# Mutating a minibinder against a Desulfosarcina cyclic nucleotide-binding domain-containing protein

Target sequence: MIDKSILKPIRFFEELSDLMLESISSISELRIYSSNTYLNRRRRSADYLYVILEGEVVLEIESLTGNIVPIETIGAGEVIGISSLIEPEKSEYLSDAKTLVPTKALRIRSDQLFVLFYQNFELGFLIMKKIAYITRLRLTQRTHPIPKI

Starting binder sequence: NEQLERLKDLAAGLVREIFAAAKEFSDEDEDRSVREAKYARSFRTVFRKQSRVILMLEKAIIDDALFNNR

Computed backbone of the complex, before any changes:
Amino acid sequence: MIDKSILKPIRFFEELSDLMLESISSISELRIYSSNTYLNRRRRSADYLYVILEGEVVLEIESLTGNIVPIETIGAGEVIGISSLIEPEKSEYLSDAKTLVPTKALRIRSDQLFVLFYQNFELGFLIMKKIAYITRLRLTQRTHPIPKI
Amino acid sequence: NEQLERLKDLAAGLVREIFAAAKEFSDEDEDRSVREAKYARSFRTVFRKQSRVILMLEKAIIDDALFNNR
Repeated sequence: MIDKSILKPIRFFEELSDLMLESISSISELRIYSSNTYLNRRRRSADYLYVILEGEVVLEIESLTGNIVPIETIGAGEVIGISSLIEPEKSEYLSDAKTLVPTKALRIRSDQLFVLFYQNFELGFLIMKKIAYITRLRLTQRTHPIPKI
Repeated sequence: NEQLERLKDLAAGLVREIFAAAKEFSDEDEDRSVREAKYARSFRTVFRKQSRVILMLEKAIIDDALFNNR
């Protein structure tokens, strides 16, 4: 459990009321990770959502030839582990998430987050909206041509 | 890439569906128990669609990363 004031500046929660922020803070853990620490691993059960407060995390996947391929880098105000919010079946992480530097993050169990959604469906809709928007932005960023000199 | 562009359109449609469902939550004239039951049904429907779309998008992002590094 953490104070809701930690949540207020975070973009992922920007549309939430004070009551909604209190609910989220009551199920959130503050975690500090050293560099090169895995937050999640591919194919493991996707039980946690992470919100990065400070630091950098790279999403990676091991190719069939054993090479480690970076997917994207996630920084402050962004989220990791969106797979944990997928229903109706057991979800697994699709990639590894590894810290690049010392990283501070909120860790939230997805099953506890769904309890909050059932207690307040407006909260559930606002979070689902934010996740859909973030996923669309990540896809757009990969297909947007950016000239380099 | 045509697959990625089609997925962007699907994601935009999902955002519109979430907004439409959220408007039903804001109907202040309905009885509270009716409103809660309506939102529970709407939440399950939208959540199922979102889950399918997000899974497709995450797999496409991973496939793009693997292709561009090969």

All structures and binding outcomes here are computed predictions, not measurements.

## F43L/Q50M/A65D

How does the starting binder, the first incumbent, respond to F43L/Q50M/A65D?

Predicted binding is much weaker. Originally, binder F43 lies among target F117, Y118, F121, G124, F125 and M128, Q50 hydrogen-bonds to the target's M128 backbone, and A65 meets target I71. The mutations shrink a ring, remove an amide and put charge beside a nonpolar group. Any could matter, but the variant cannot be placed reliably. The incumbent stays.

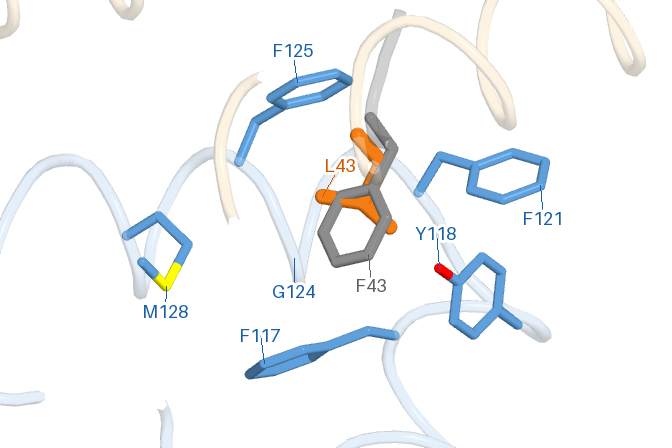
F43L near target F117, Y118, F121 and F125, with the old side chain gray, the new one orange and target residues blue. These views use one predicted model apiece and draw its polar contacts as dashes; a bond that most other predictions lack is treated as absent in the text.

## F43L/R70M

What happens when F43L is paired with R70M instead?

The pair is predicted to be damaging and is dropped. Again the binding geometry is uncertain. Binder R70 sits in a loop with no lasting target contact, so suspicion falls on F43L: leucine may fill the aromatic patch less well than phenylalanine.

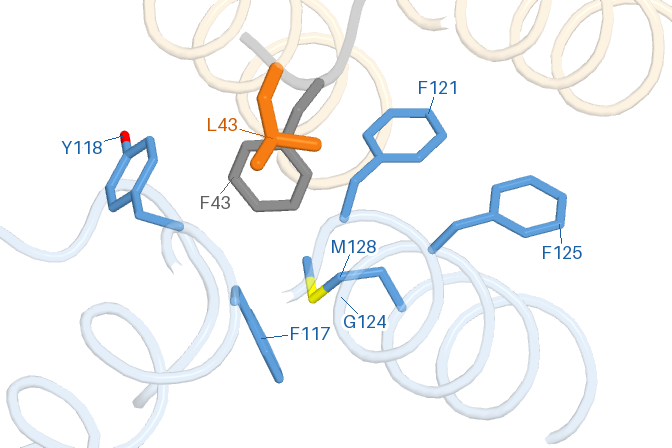
F43L beside target F117, Y118, F121, F125 and M128.

## F19D/F47A

What does F19D/F47A do to the starting binder?

Predicted binding is greatly improved. On the first helix, binder F19 rested against target K129, whereas D19 accepts a hydrogen bond from target Y133. On the second, F47 contacted target L85, I86, E87, F114 and M128, while A47 only grazes E87 and M128. Binder Y39 also reaches target E122 and F125. Removing bulk may let the helices settle better, although the two mutations' contributions cannot be separated. This design becomes the incumbent.

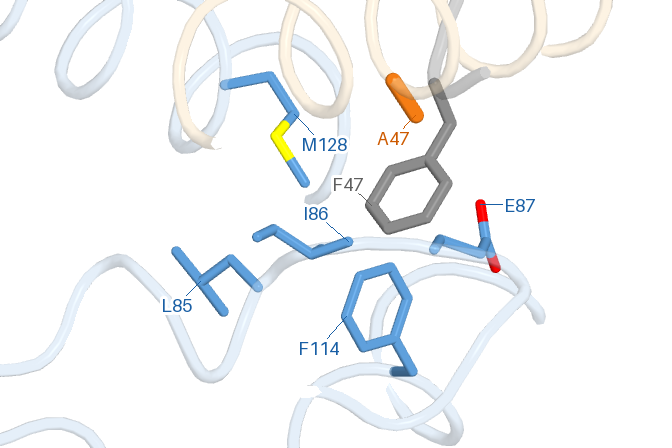
F47A with target L85, I86, E87, F114 and M128.

## L4F/Q50N/E58H

How does L4F/Q50N/E58H compare with the new incumbent?

It is predicted to be advantageous, and all three mutations carry forward. Binder L4 met target R142, and the broader F4 adds L139 and T143. The shorter amide of binder N50 hydrogen-bonds to the target's M128 backbone, replacing Q50's bond to target T135. Binder H58 preserves the glutamate's hydrogen bond to target S83 and contact with L94, without the negative charge. The credit belongs to the set.

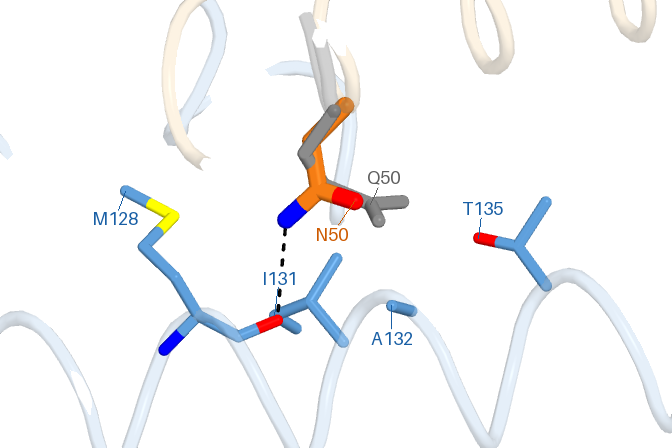
Q50N with target M128, I131, A132 and T135.

## V15I/R44V/L57E

What follows from V15I/R44V/L57E?

Predicted binding is sharply reduced, with no dependable model of the complex. In the incumbent, which stays, binder V15 fits against target A132, Y133 and R136, R44 skims target Y118, and L57 meets target L139. Crowding at 15 or a carboxylate beside the target's leucine could be responsible.

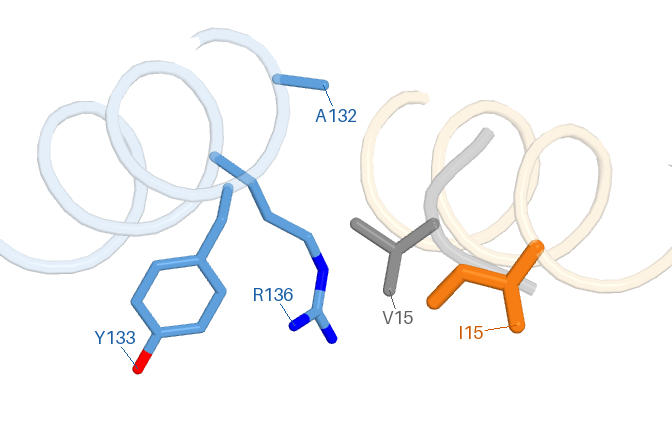
V15I near target A132, Y133 and R136.

## A22Y/N69K

How does the incumbent take A22Y/N69K?

This design is predicted to be strongly deleterious and is discarded. Binder Y22 keeps alanine's contact with target F125, adds L126 and hydrogen-bonds to E122. However, the bonds from binder D19 to target Y133 and binder Y39 to target E122 disappear, suggesting that the large ring disturbs the fit. Binder K69 retains target V69 but loses the asparagine's contact with S63.

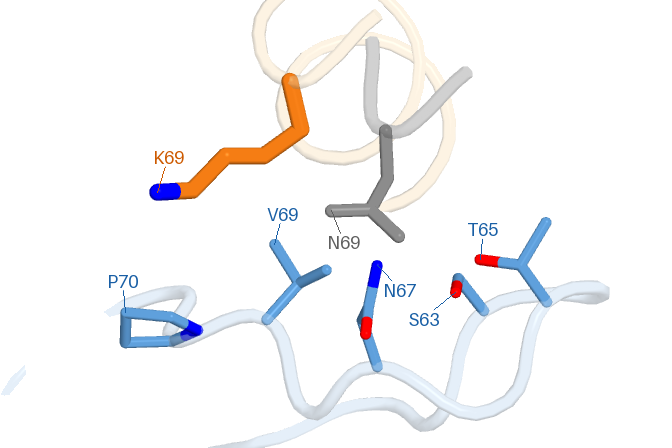
N69K with target S63, T65, N67, V69 and P70.

## L14M/R35G/H58M

What is the effect of L14M/R35G/H58M?

Predicted binding is far weaker, so the incumbent stands. Binder M14 engages target A132 more fully than leucine did, while G35 loses arginine's faint contact with target E122 and may loosen the second helix. Binder M58 touches target I82 and L94 but gives up histidine's hydrogen bond to S83. The binder also shifts on the target, making a single cause hard to identify.

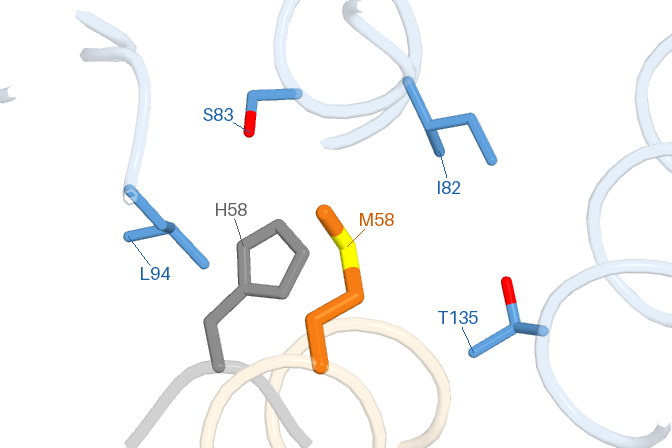
H58M with target I82, S83, L94 and T135.

## F4Y/L55Y

What do the two tyrosines of F4Y/L55Y bring?

They are predicted to be neutral and are not adopted. Binder Y4 gains a hydrogen bond to target R142 but loses the phenylalanine's contacts with L139 and T143. Binder Y55 gives up leucine's contact with target I86. These particular contacts appear dispensable or offset by the new bond.

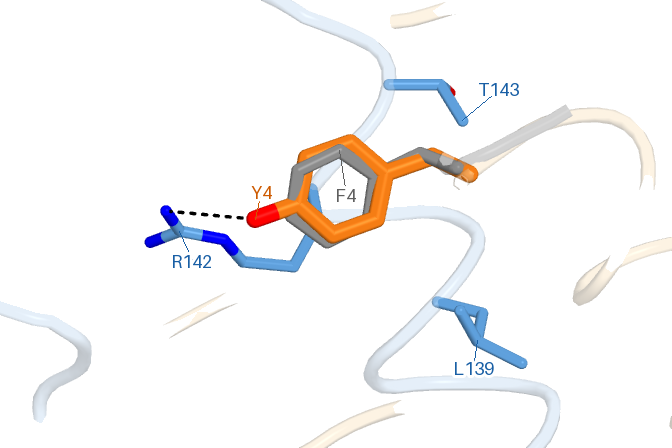
F4Y with target L139, R142 and T143.

## R44Y/N69T

Where does R44Y/N69T leave the binder?

Predicted binding is essentially unchanged, and the incumbent remains. Binder Y44 lies against target Y118 and F121, where arginine only brushed Y118. Binder T69 keeps target V69 but loses S63, and the hydrogen bond from binder H58 to target S83 lapses. Gains and losses may cancel, but that bond does not seem essential.

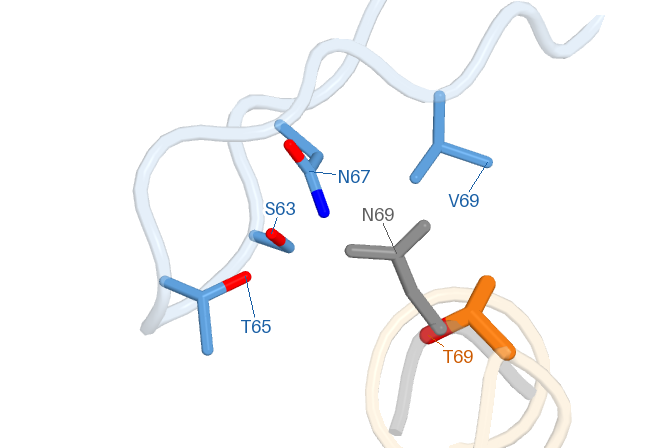
N69T with target S63, T65, N67 and V69.

## F4Y/A40D

What if F4Y comes with A40D?

The combination is predicted to be highly damaging and is rejected. Binder Y4 now touches only target L139, and D40 loses alanine's contact with target F121. The hydrogen bonds from binder D19 and Y39 also vanish. Since F4Y appeared in a neutral design, A40D is the likelier cause: a carboxylate is a poor partner for a phenyl ring.

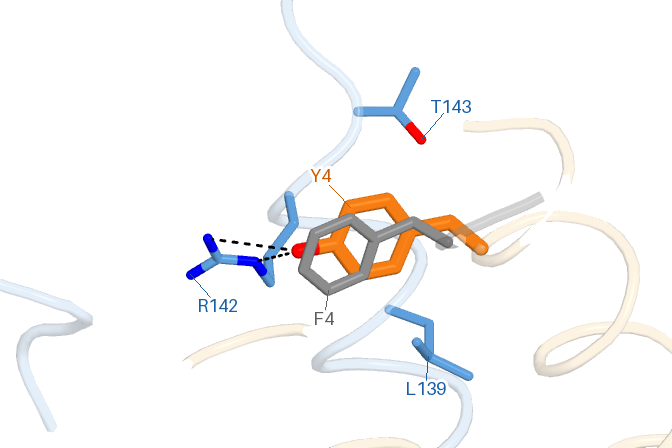
F4Y alongside target L139, R142 and T143.

## Y39E/A47F

How does Y39E/A47F fare?

Predicted binding is greatly reduced, and neither mutation is kept. Binder E39 retains target F121 but loses tyrosine's contact with F125 and hydrogen bond to E122, a residue that glutamate could repel. Restored binder F47 reaches beyond target M128 to L85, P88 and F114, yet binder V15 and D19 both lose target Y133. This fits the idea that bulk at 47 unsettles the first helix, although Y39E could also explain the outcome.

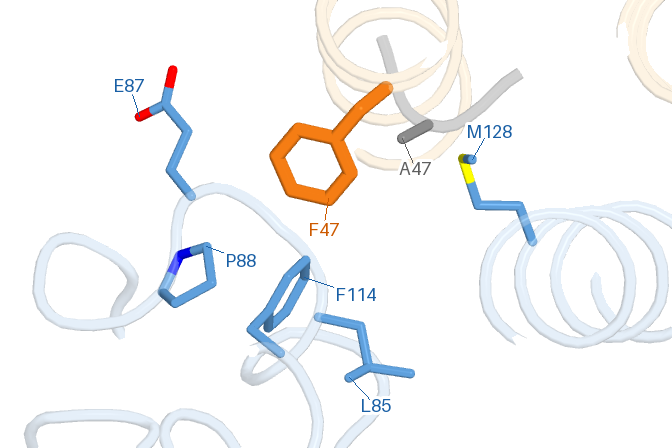
A47F with target L85, E87, P88, F114 and M128.

## V46M/I54M

What comes of the two methionines in V46M/I54M?

Predicted binding is weaker, so the incumbent holds. Binder V46 sat against target F125 and M128, but M46 only grazes M128. Binder M54 keeps isoleucine's partners, target I82 and I86. Nearby, the hydrogen bonds from binder S51 to the target's E87 backbone and from H58 to target S83 are lost. Compact, branched side chains may seat this helix better than flexible ones.

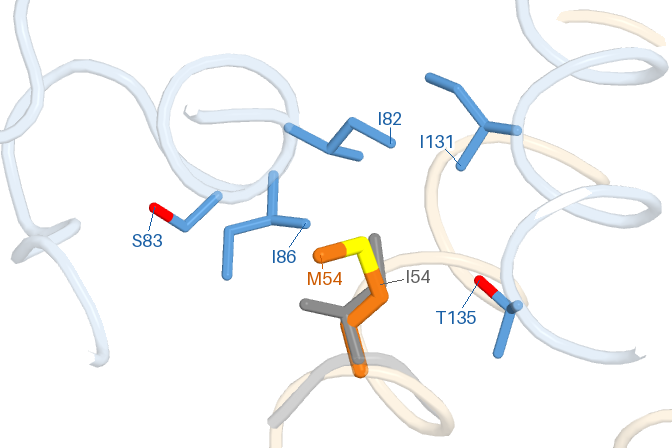
I54M with target I82, S83, I86, I131 and T135.

## A21P/L57Q/N69H

What should be expected from A21P/L57Q/N69H?

The set is predicted to be severely deleterious and is dropped. No trustworthy placement emerges. In the incumbent, binder A21 meets target F125, L57 meets target L139, and N69 meets target S63 and V69. Proline lacks the backbone NH that a helix needs, making A21P a plausible cause, though polar Q57 may contribute.

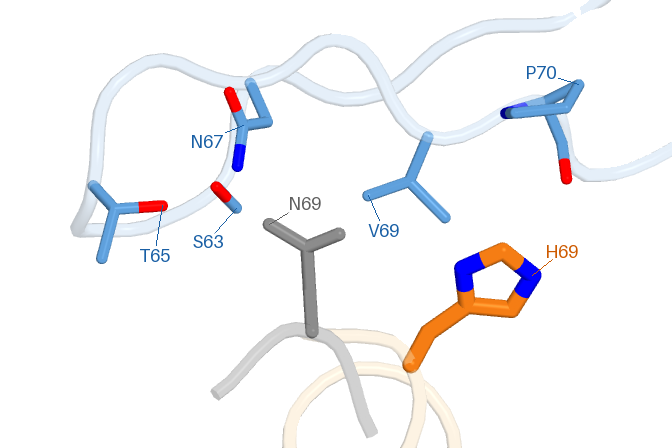
N69H, with the variant overlaid on the incumbent's pose, near target S63, T65, N67 and V69.

## E5Y/A12W/F43K

How is binding affected by E5Y/A12W/F43K?

Predicted binding is much weaker, and the model cannot settle on an arrangement. Binder E5 had touched target T143, and A12 had skimmed target R136, where tryptophan might be crowded. F43K replaces the ring nestled among target F114, F117, Y118, F121 and F125 with a charged chain, probably a costly exchange. The incumbent stays.

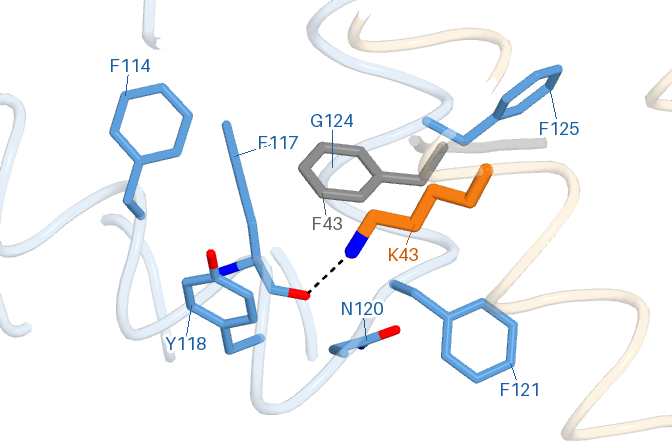
F43K among target F114, F117, Y118, F121 and F125.

## D31S/L57A

What does D31S/L57A change?

The pair is predicted to be tolerated, with no clear gain, and is not carried forward. Binder position 31 is in a loop and makes no stable target contact in either form. Binder A57 still reaches target L139, as leucine did, so a large side chain seems unnecessary there.

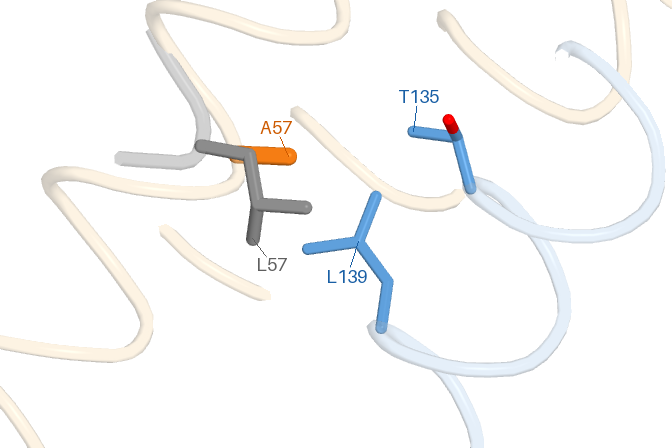
L57A with target T135 and L139.

## L57I/H58V

How do the neighboring mutations L57I/H58V perform?

They are predicted to be deleterious and are set aside. Binder I57 keeps target L139 and adds T135. Binder V58 keeps target L94 but cannot hydrogen-bond to S83. Because that bond lapsed without net cost in R44Y/N69T, its loss may not be the whole explanation. Adjacent beta-branched residues could also strain the helix.

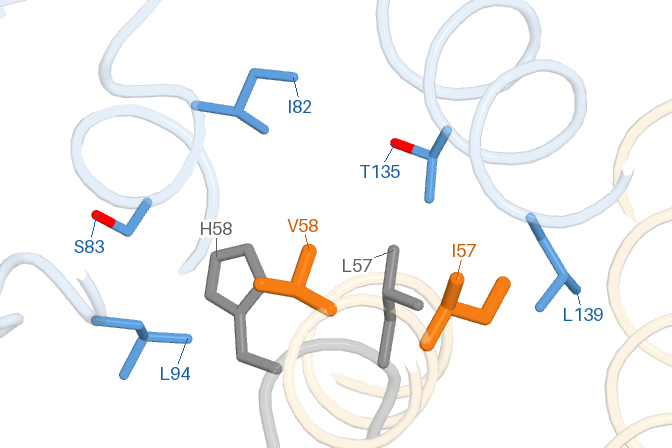
L57I/H58V with target I82, S83, L94, T135 and L139.

## L7F/A40G/L57R

What results from L7F/A40G/L57R?

Predicted binding is heavily reduced and the binder's placement is uncertain, so the incumbent remains. Binder L7 and L57 both contacted target L139, which would now be offered a bulky ring and a charge. A40G removes the methyl group that met target F121 and may weaken the helix. Any of the three could contribute.

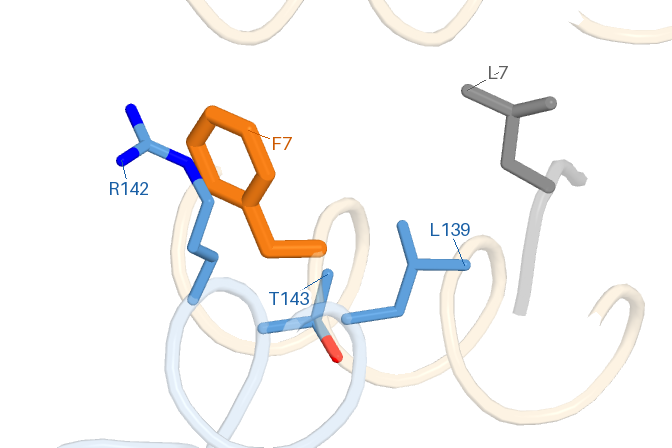
L7F, with the variant overlaid on the incumbent's pose, near target L139, R142 and T143.

## A11L/E30L

What is the outcome of A11L/E30L?

The pair is predicted to be beneficial, and both mutations are kept. Binder A11 reached only target R136, while the longer L11 also meets T135 and L139, although binder F4 loses target R142. Loop position 30 of the binder has no persistent target contact before or after. Better nonpolar filling at 11 is the likelier explanation, though it is not tested alone.

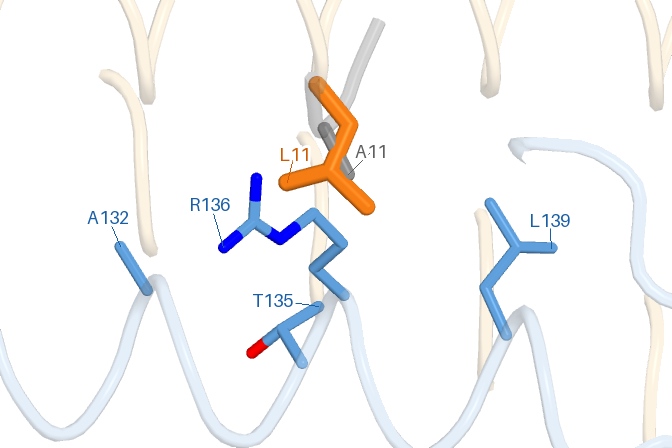
A11L with target A132, T135, R136 and L139.

## What this target wants

The best design carries L4F/A11L/F19D/E30L/F47A/Q50N/E58H. Its predicted binding is much stronger than the starting binder's, and its interface is modeled with confidence.

Final binder sequence: NEQFERLKDLLAGLVREIDAAAKEFSDEDLDRSVREAKYARSFRTVARKNSRVILMLHKAIIDDALFNNR

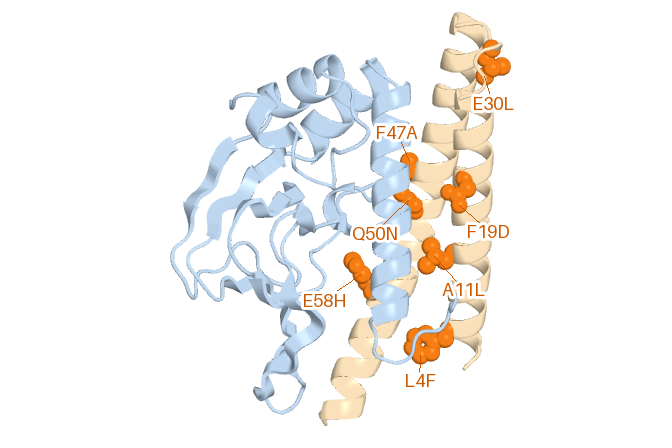
The final complex, with the target pale blue, the binder pale orange and side chains that differ from the start as orange spheres.

Because the mutations come in groups, the preferences at single positions are inferences.

On the binder's second helix, the predictions favor F43 in the target's aromatic patch of F114, F117, Y118, F121 and F125. They also favor Y39 bonding to target E122, small alanines at 40 and 47, and branched V46 and I54 against target M128 and I82/I86, respectively. Polar N50, S51 and H58 supply hydrogen bonds to the target's M128 backbone, E87 backbone and S83. Binder D64 forms a salt bridge with target R142, though it is never varied.

On the first helix, the predictions favor leucine at 11 against target T135, R136 and L139, V15 and D19 against target Y133, and alanines at 21 and 22 beside target F125. Binder positions 4, 31, 44, 55 and 69 accept some substitutions, and 57 accepts alanine.

The predictions weigh against replacing binder F43, adding bulk at 22 or 47, putting charged or polar residues at 40 or 57, and introducing proline or glycine into the helices. Extra contacts appear worthwhile only when they leave the rest of the interface well seated.